# Design review: a minibinder for a Delftia DUF4440 domain-containing protein

Target sequence: MVNNMAMAQLPDLDMHGGDDHLLQHLQALEVRLHDPQVRSDAGQLQALLHEGFLEFGRSGGVHDKADTVGSLGAAVQPQPPLQLVADGFALARLGPDSALLTYRSASVAEDGTAGRHTLRSSVWLRTALGWQMRFHQGTPTAPFDLAASMP

Starting binder sequence: QSFAARMGMTQEELRRFFRLRRLLQRGGDLSPEEEAFLRRMYRRLRRRLFPNAGYSPMDPEVMERIFSIVNRERLLDMF

Predicted starting complex, target first:
């Protein structure tokens, strides 16, 4: 209470509102990268991924921007869309133009079962082109109840 | 166990496989060593993915089927 009254002159609401807005914005960009239509579109990947993009994949692969964007042109044959569901998004600002986004995800199979449970982290940088993903890492984890977390 | 480990490959071998495949798709040239590496990887992958079809020729249709399976696993590894 005393700390709250002492902090009443600080711009708490502006900081919280800004972080909530950024969280929602970066969450939306992250979820766009889960969309099969976006993942198959080189132009959208070029816009969302920083030139220095690097990923440590959940299976231990190392992927740079060229690897990631290049996979779009490799599949001439149809593939089932990737069905990724995610929740638990949290934001930590690392600086005025950088943020860490963390969340968890699972893949939903055609029979509705969830698998590939993954803890995920992304570093986003604000550039002249907008916010771009600089780094992503997936870490396999034990199953969790993702269905209860979905709206 | 990772997909690379199930295929008897290191992560570096799998990454190189995709990079050389991408170079070919862009019309680039492979050195004789790079071509030999790619052939070794396709033979190893065929053996692991289709163990009962070991007498089938390694024609372009078989190579595309192998690539499609391996590429799906790579895409599942990404964000």
């Amino acid at each position: 209470m005393v700390n709250n009254m002492a902090m009443a002159q600080l711009p708490d609401l502006d900081m919280h509102g800004g972080d909530d807005h950024l969280l929602q914005h970066l969450q939306a960009l992250e979820v766009r990268l889960h969309d099969p239509q976006v993942r198959s579109d080189a132009g959208q990947l070029q816009a969302l991924l920083h030139e220095g993009f690097l990923e440590f994949g959940r299976s231990g692969g190392v992927h740079d921007k060229a690897d990631t964007v290049g996979s779009l042109g490799a599949a001439v044959q149809p593939q089932p869309p990737l069905q990724l569901v995610a929740d638990g998004f949290a934001l930590a600002r690392l600086g005025p133009d950088s943020a860490l986004l963390t969340y968890r995800s699972a893949s939903v199979a055609e029979d509705g079962t969830a698998g590939r449970h993954t803890l995920r982290s992304s570093v986003w940088l604000r550039t002249a082109l907008g916010w771009q993903m600089r780094f992503h890492q997936g870490t396999p984890t034990a199953p969790f109840d993702l269905a209860a977390s979905m709206p | 166990q990772s997909f690379a480990a199930r295929m008897g490959m290191t992560q570096e071998e799998l990454r190189r496989f995709f990079r050389l495949r991408r170079l070919l798709q862009r019309g680039g040239d492979l050195s004789p060593e790079e071509e030999a590496f790619l052939r070794r990887m396709y033979r190893r992958l065929r053996r692991r993915l289709f163990p009962n079809a070991g007498y089938s020729p390694m024609d372009p249709e078989v190579m595309e089927r192998i690539f499609s399976i391996v590429n799906r696993e790579r895409l599942l590894d990404m964000f």

All structures and binding outcomes here came from prediction, and none was measured.

## The binder's C-terminal residue

The first design made the substitution F79→A. The binder's F79 lay against target L33, L49, F53, E55, T68 and H136, and its backbone hydrogen-bonded to target R39 and E55. The predicted effect, relative to the starting binder, was to reduce binding sharply. The variant could not be placed reliably on the target, suggesting that a methyl group was too small to anchor it in this largely hydrophobic pocket.

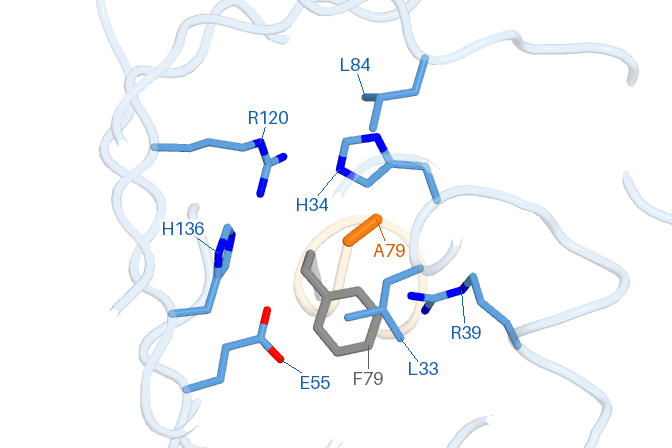
F79→A near target L33, R39, E55 and H136, with the old side chain gray, the new one orange and target residues blue. Only one of the repeated predictions is pictured each time, with dashes for its possible hydrogen bonds; the text counts only contacts that most of the models share.

F79→L replaced the same pocket-filling ring with a branched aliphatic side chain. According to the structural model, it greatly increased binding, and this design became the current lead. L79 kept the backbone bonds and touched target F53, M133 and H136, while binder M78 gained a backbone bond to target R39. Leucine probably supplied enough hydrophobic bulk while letting the tail seat better.

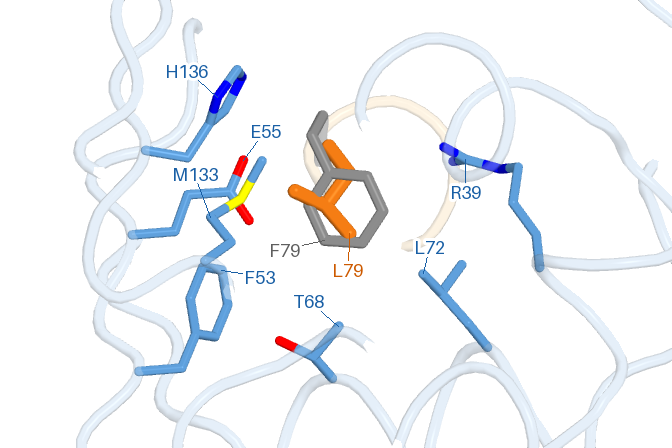
F79→L among target R39, F53, E55, M133 and H136.

## The arginines of helices 2 and 4

R15→Q and R19→H together replaced helix 2 arginines that each formed salt bridges with target D64 and D67. Predicted engagement of the target waned steeply compared with the current lead. Binder Q15 hydrogen-bonded to the backbone of target V62, and H19 made no lasting contact. Losing positive charge beside the aspartates was the likely cause, though neither substitution was isolated.

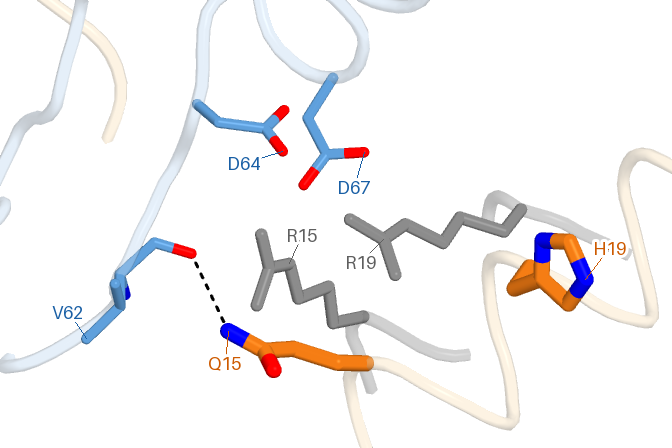
R15→Q and R19→H beside target V62, D64 and D67.

The next design paired R22→I with L79→P. Binder R22 had formed a salt bridge with target D67 and touched G70, while L79 occupied the pocket. If tested, this variant should come out far behind the current lead. No dependable bound arrangement emerged. The lost charge, proline's constrained backbone or both could have been responsible.

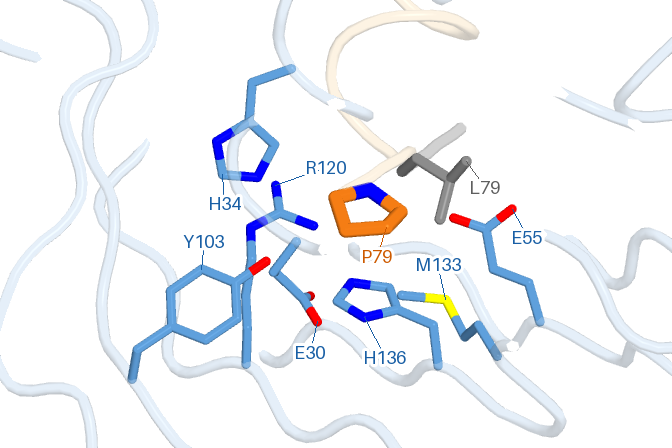
L79→P near target E55, R120, M133 and H136.

S2→K came with R15→A. Binder S2 only grazed target S59, whereas R15 paired with target D64 and D67. The variant's modelled binding fell far short of the current lead's. K2 reached target G60, but A15 held no stable contact, and binder Q11 lost its hold on target S59, G60 and G61. Removal of the arginine again seemed the likelier cause, although S2→K could not be excluded.

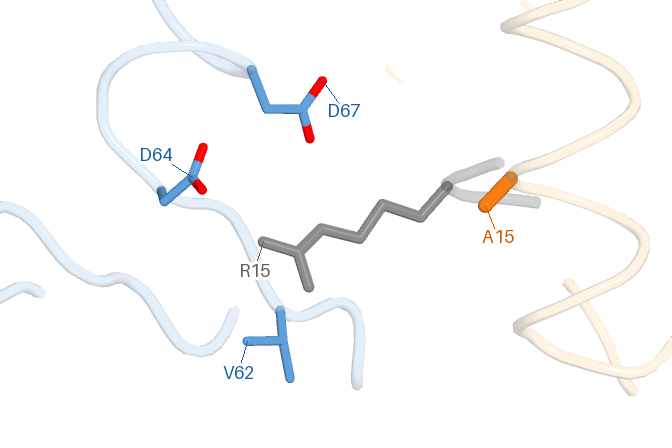
R15→A opposite target V62, D64 and D67.

In helix 4, R74→L removed a salt bridge to target D67 and a hydrogen bond to target S71. Its computed effect was to reduce binding relative to the current lead. L74 found no steady partner, and binder R15 lost its bridge to target D64 while gaining a bond to H63. This polar patch apparently had little to offer a hydrocarbon side chain.

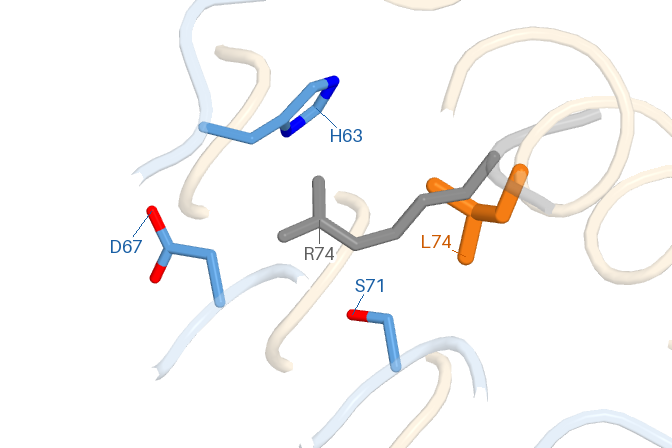
R74→L beside target H63, D67 and S71.

R72→Q changed a binder residue that only brushed target P78, Q79, P80 and L82. In the model, it greatly decreased binding. Q72 made no persistent contact, and binder R15 lost its bridges to target D64 and D67. That distant loss may have mattered, but the local contacts did not explain it.

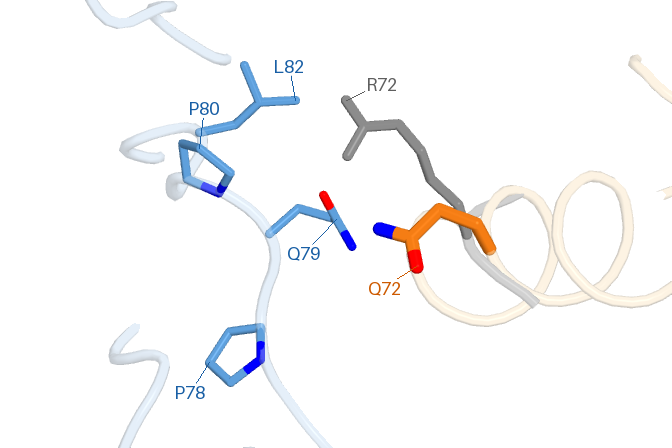
R72→Q near target P78, Q79, P80 and L82.

## The end of helix 4 and the tail

L75→W and D77→Q were made together. Binder L75 had touched target S71, L72 and A75, with a backbone bond to R39. Binder D77 had hydrogen-bonded to the target backbone at R58 and S59 and to the side chains of S59 and H63. Predicted engagement dropped far below that of the current lead. The binder shifted, and W75 spread over more of the target, including P36, V76 and P78, while binder Q77 kept only faint contacts. The added surface probably could not repay the aspartate's lost hydrogen bonds, though tryptophan's bulk may itself have displaced the binder.

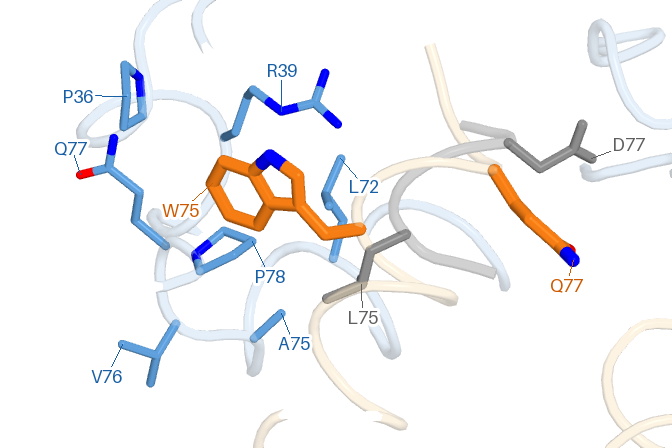
The L75→W and D77→Q design, with target P36, R39, L72, V76 and P78.

M78→S shortened a binder side chain that rested against target H63, D67, T68, S71 and L72. In a test, this design would be expected to trail the current lead. S78 hydrogen-bonded to target E55 and still touched L72, but the binder shifted and its Q11 left the target's S59–G61 segment. Methionine's long nonpolar chain likely helped hold the tail in register.

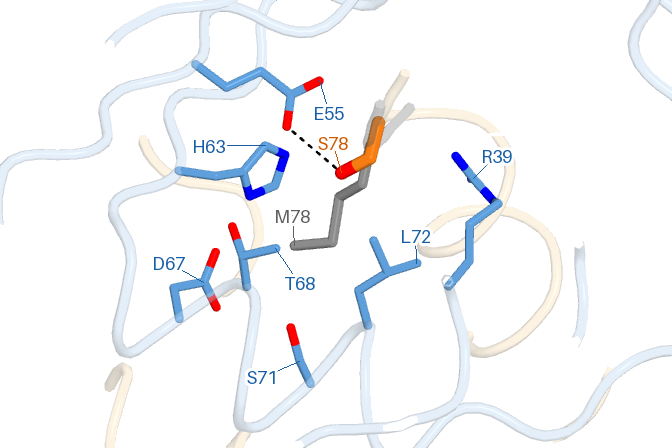
M78→S among target E55, H63, T68 and L72.

L79→I swapped the leucine lying against target F53, M133 and H136 for its isomer. In predicted binding, the variant underperformed the current lead. I79 kept the backbone bonds but touched target L33 instead of F53, and binder M78 lost its bond to target R39. Branching closer to the backbone seemed to suit the pocket less well.

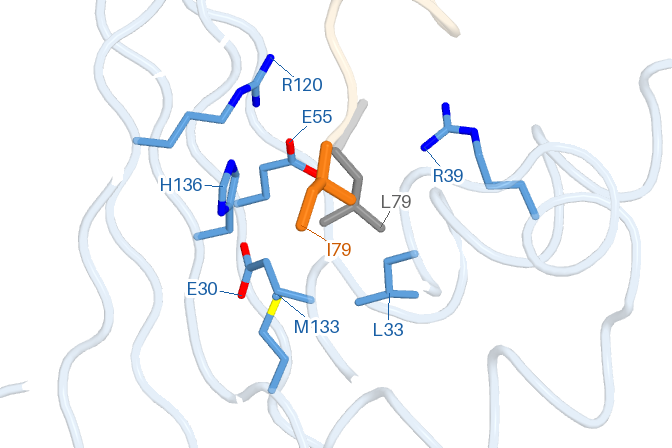
L79→I near target L33, R39, M133 and H136.

L75→A trimmed the binder leucine that leaned on target S71, L72 and A75. The predicted effect was to improve binding, and this design, carrying F79→L as well, became the current lead. The new alanine only skimmed the target, and some contacts disappeared, including the bridge from binder R19 to target D67. However, binder N71 gained hydrogen bonds to the backbone and side chain of target S71. A smaller residue may have let that turn of helix 4 approach more closely.

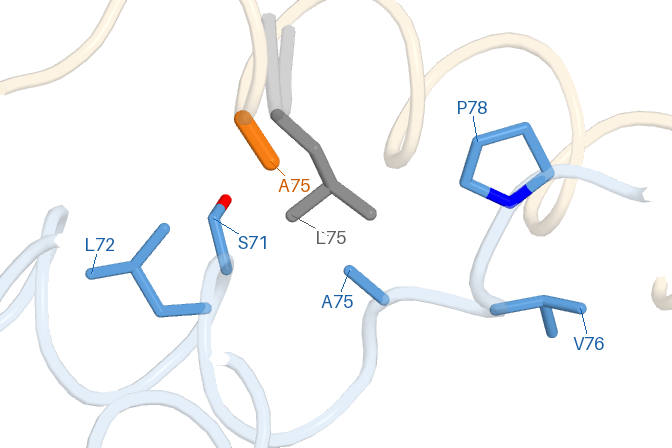
Binder L75→A facing target S71, L72 and A75.

## The helices and the N-terminus

The following design combined M41→Y with R72→Q. Binder M41, in helix 3, had no regular target contact, and R72 now lay against target P78. According to the model, the pair increased binding, and both substitutions joined the current lead. Y41 stayed off the target, while Q72 hydrogen-bonded to the backbone of target V76. Binder F67 met target A74, and binder M78 regained its bond to target R39. Since R72→Q had fared badly earlier, its effect probably depended on the binder's A75 or Y41, and neither new substitution could be credited alone.

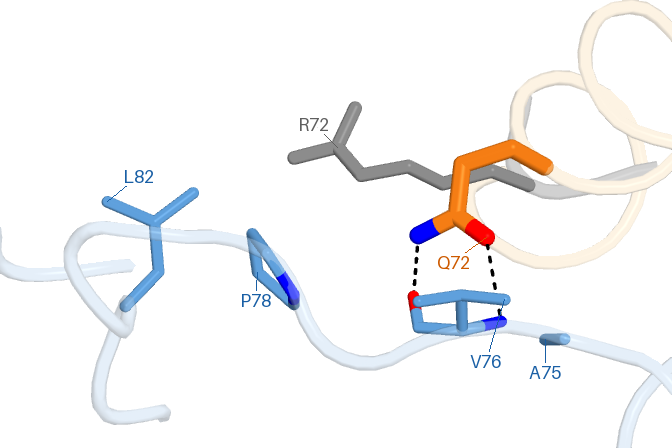
R72→Q beside target A75, V76, P78 and L82.

R15→V, made alone, removed the arginine that bridged to target D64 and D67 and bonded to the backbone of V62. Computed engagement weakened greatly against the current lead. V15 scarcely reached target V62, and binder R74 lost its bond to target S71. This supported the inference that position 15 needed both length and positive charge.

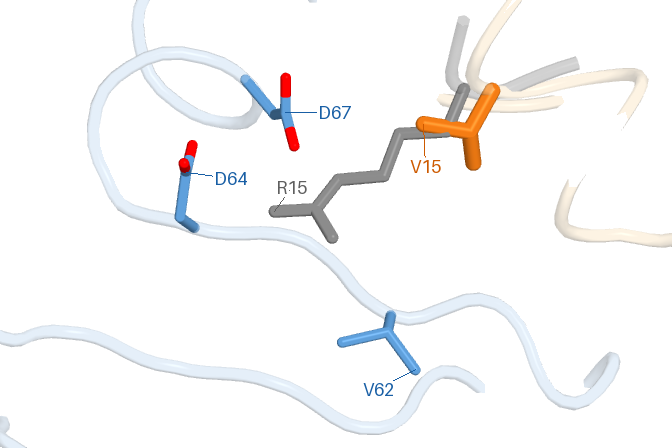
R15→V opposite target V62, D64 and D67.

S2→T added a methyl group to a binder residue in glancing contact with target S59. If tested, it should come out about level with the current lead, and it was not kept. T2 rested more fully on target S59, a peripheral contact that apparently contributed little.

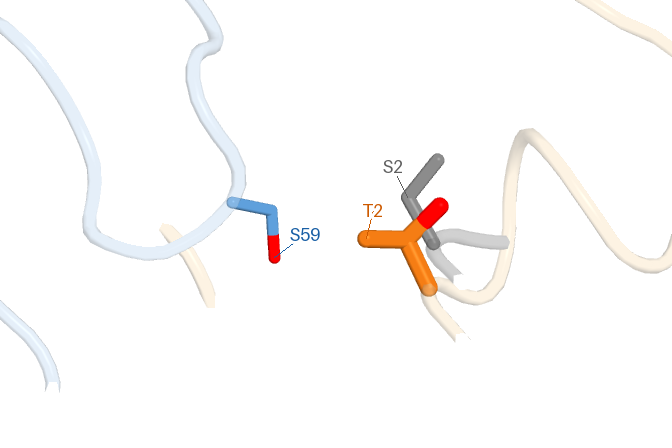
S2→T next to target S59.

N71→Q lengthened the binder amide that hydrogen-bonded to target S71. The variant's predicted binding lagged behind the current lead's. Q71 touched target S71 and V76 but bonded to the backbone of G70 instead, and binder R22 lost its bridge to target D67. The shorter asparagine likely matched the spacing better.

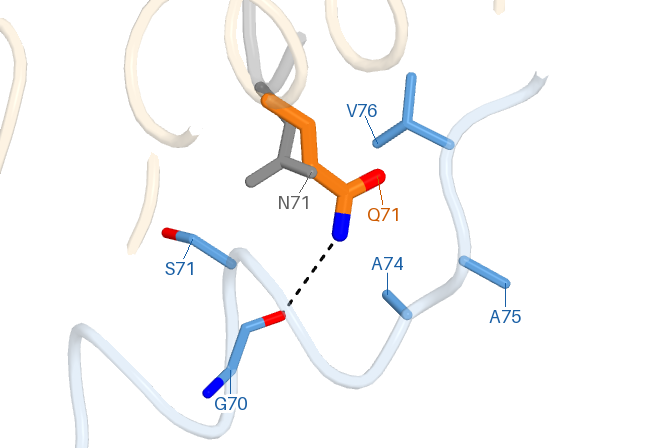
N71→Q near target G70, S71 and V76.

L38→Y enlarged a helix 3 residue with no sustained target contact. Its modelled effect was to reduce binding sharply relative to the current lead. Y38 also stayed off the target, yet binder F67 lost target A74 and binder M78 lost its bond to target R39. Direct contacts did not explain this, but the ring may have disturbed the binder's own packing.

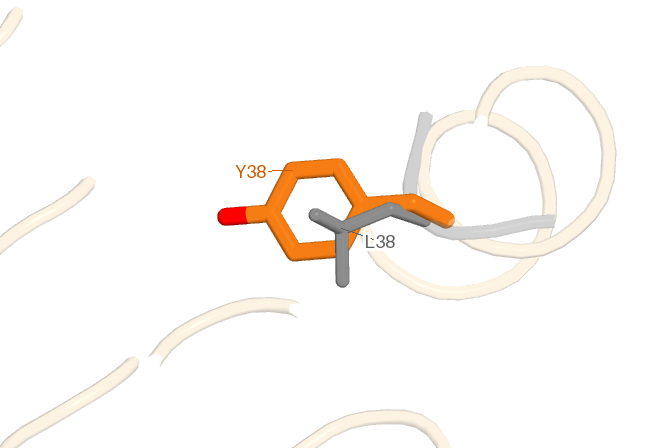
L38→Y in the binder, with no target residue close enough to draw.

## What the target favored

The best design carried M41→Y, R72→Q, L75→A and F79→L. It had a confidently modelled interface and was predicted to bind far better than the starting binder.

Final binder sequence: QSFAARMGMTQEELRRFFRLRRLLQRGGDLSPEEEAFLRRYYRRLRRRLFPNAGYSPMDPEVMERIFSIVNQERALDML

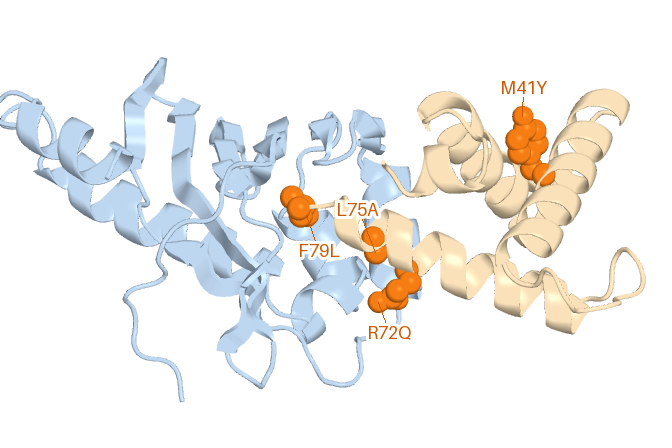
The final complex, with the target pale blue, the binder pale orange and the substituted side chains as orange spheres.

The predictions favored a binder anchored by its C-terminal residues: leucine at 79 in the pocket of target F53, M133 and H136, methionine at 78 against target H63 and T68, and probably aspartate at 77 to hydrogen-bond with target R58 and S59. They also favored arginines at binder positions 15 and 74 facing the acidic patch of target D64 and D67, supported by binder R22. Along helix 4, they preferred a short amide at 71 and a small side chain at 75, while glutamine at 72 succeeded only alongside binder A75 and Y41.

The predictions argued against neutralizing binder R15 or R74, placing alanine or isoleucine at 79, shrinking M78 to serine, lengthening N71, or introducing tyrosine at 38, even though that position lay away from the interface.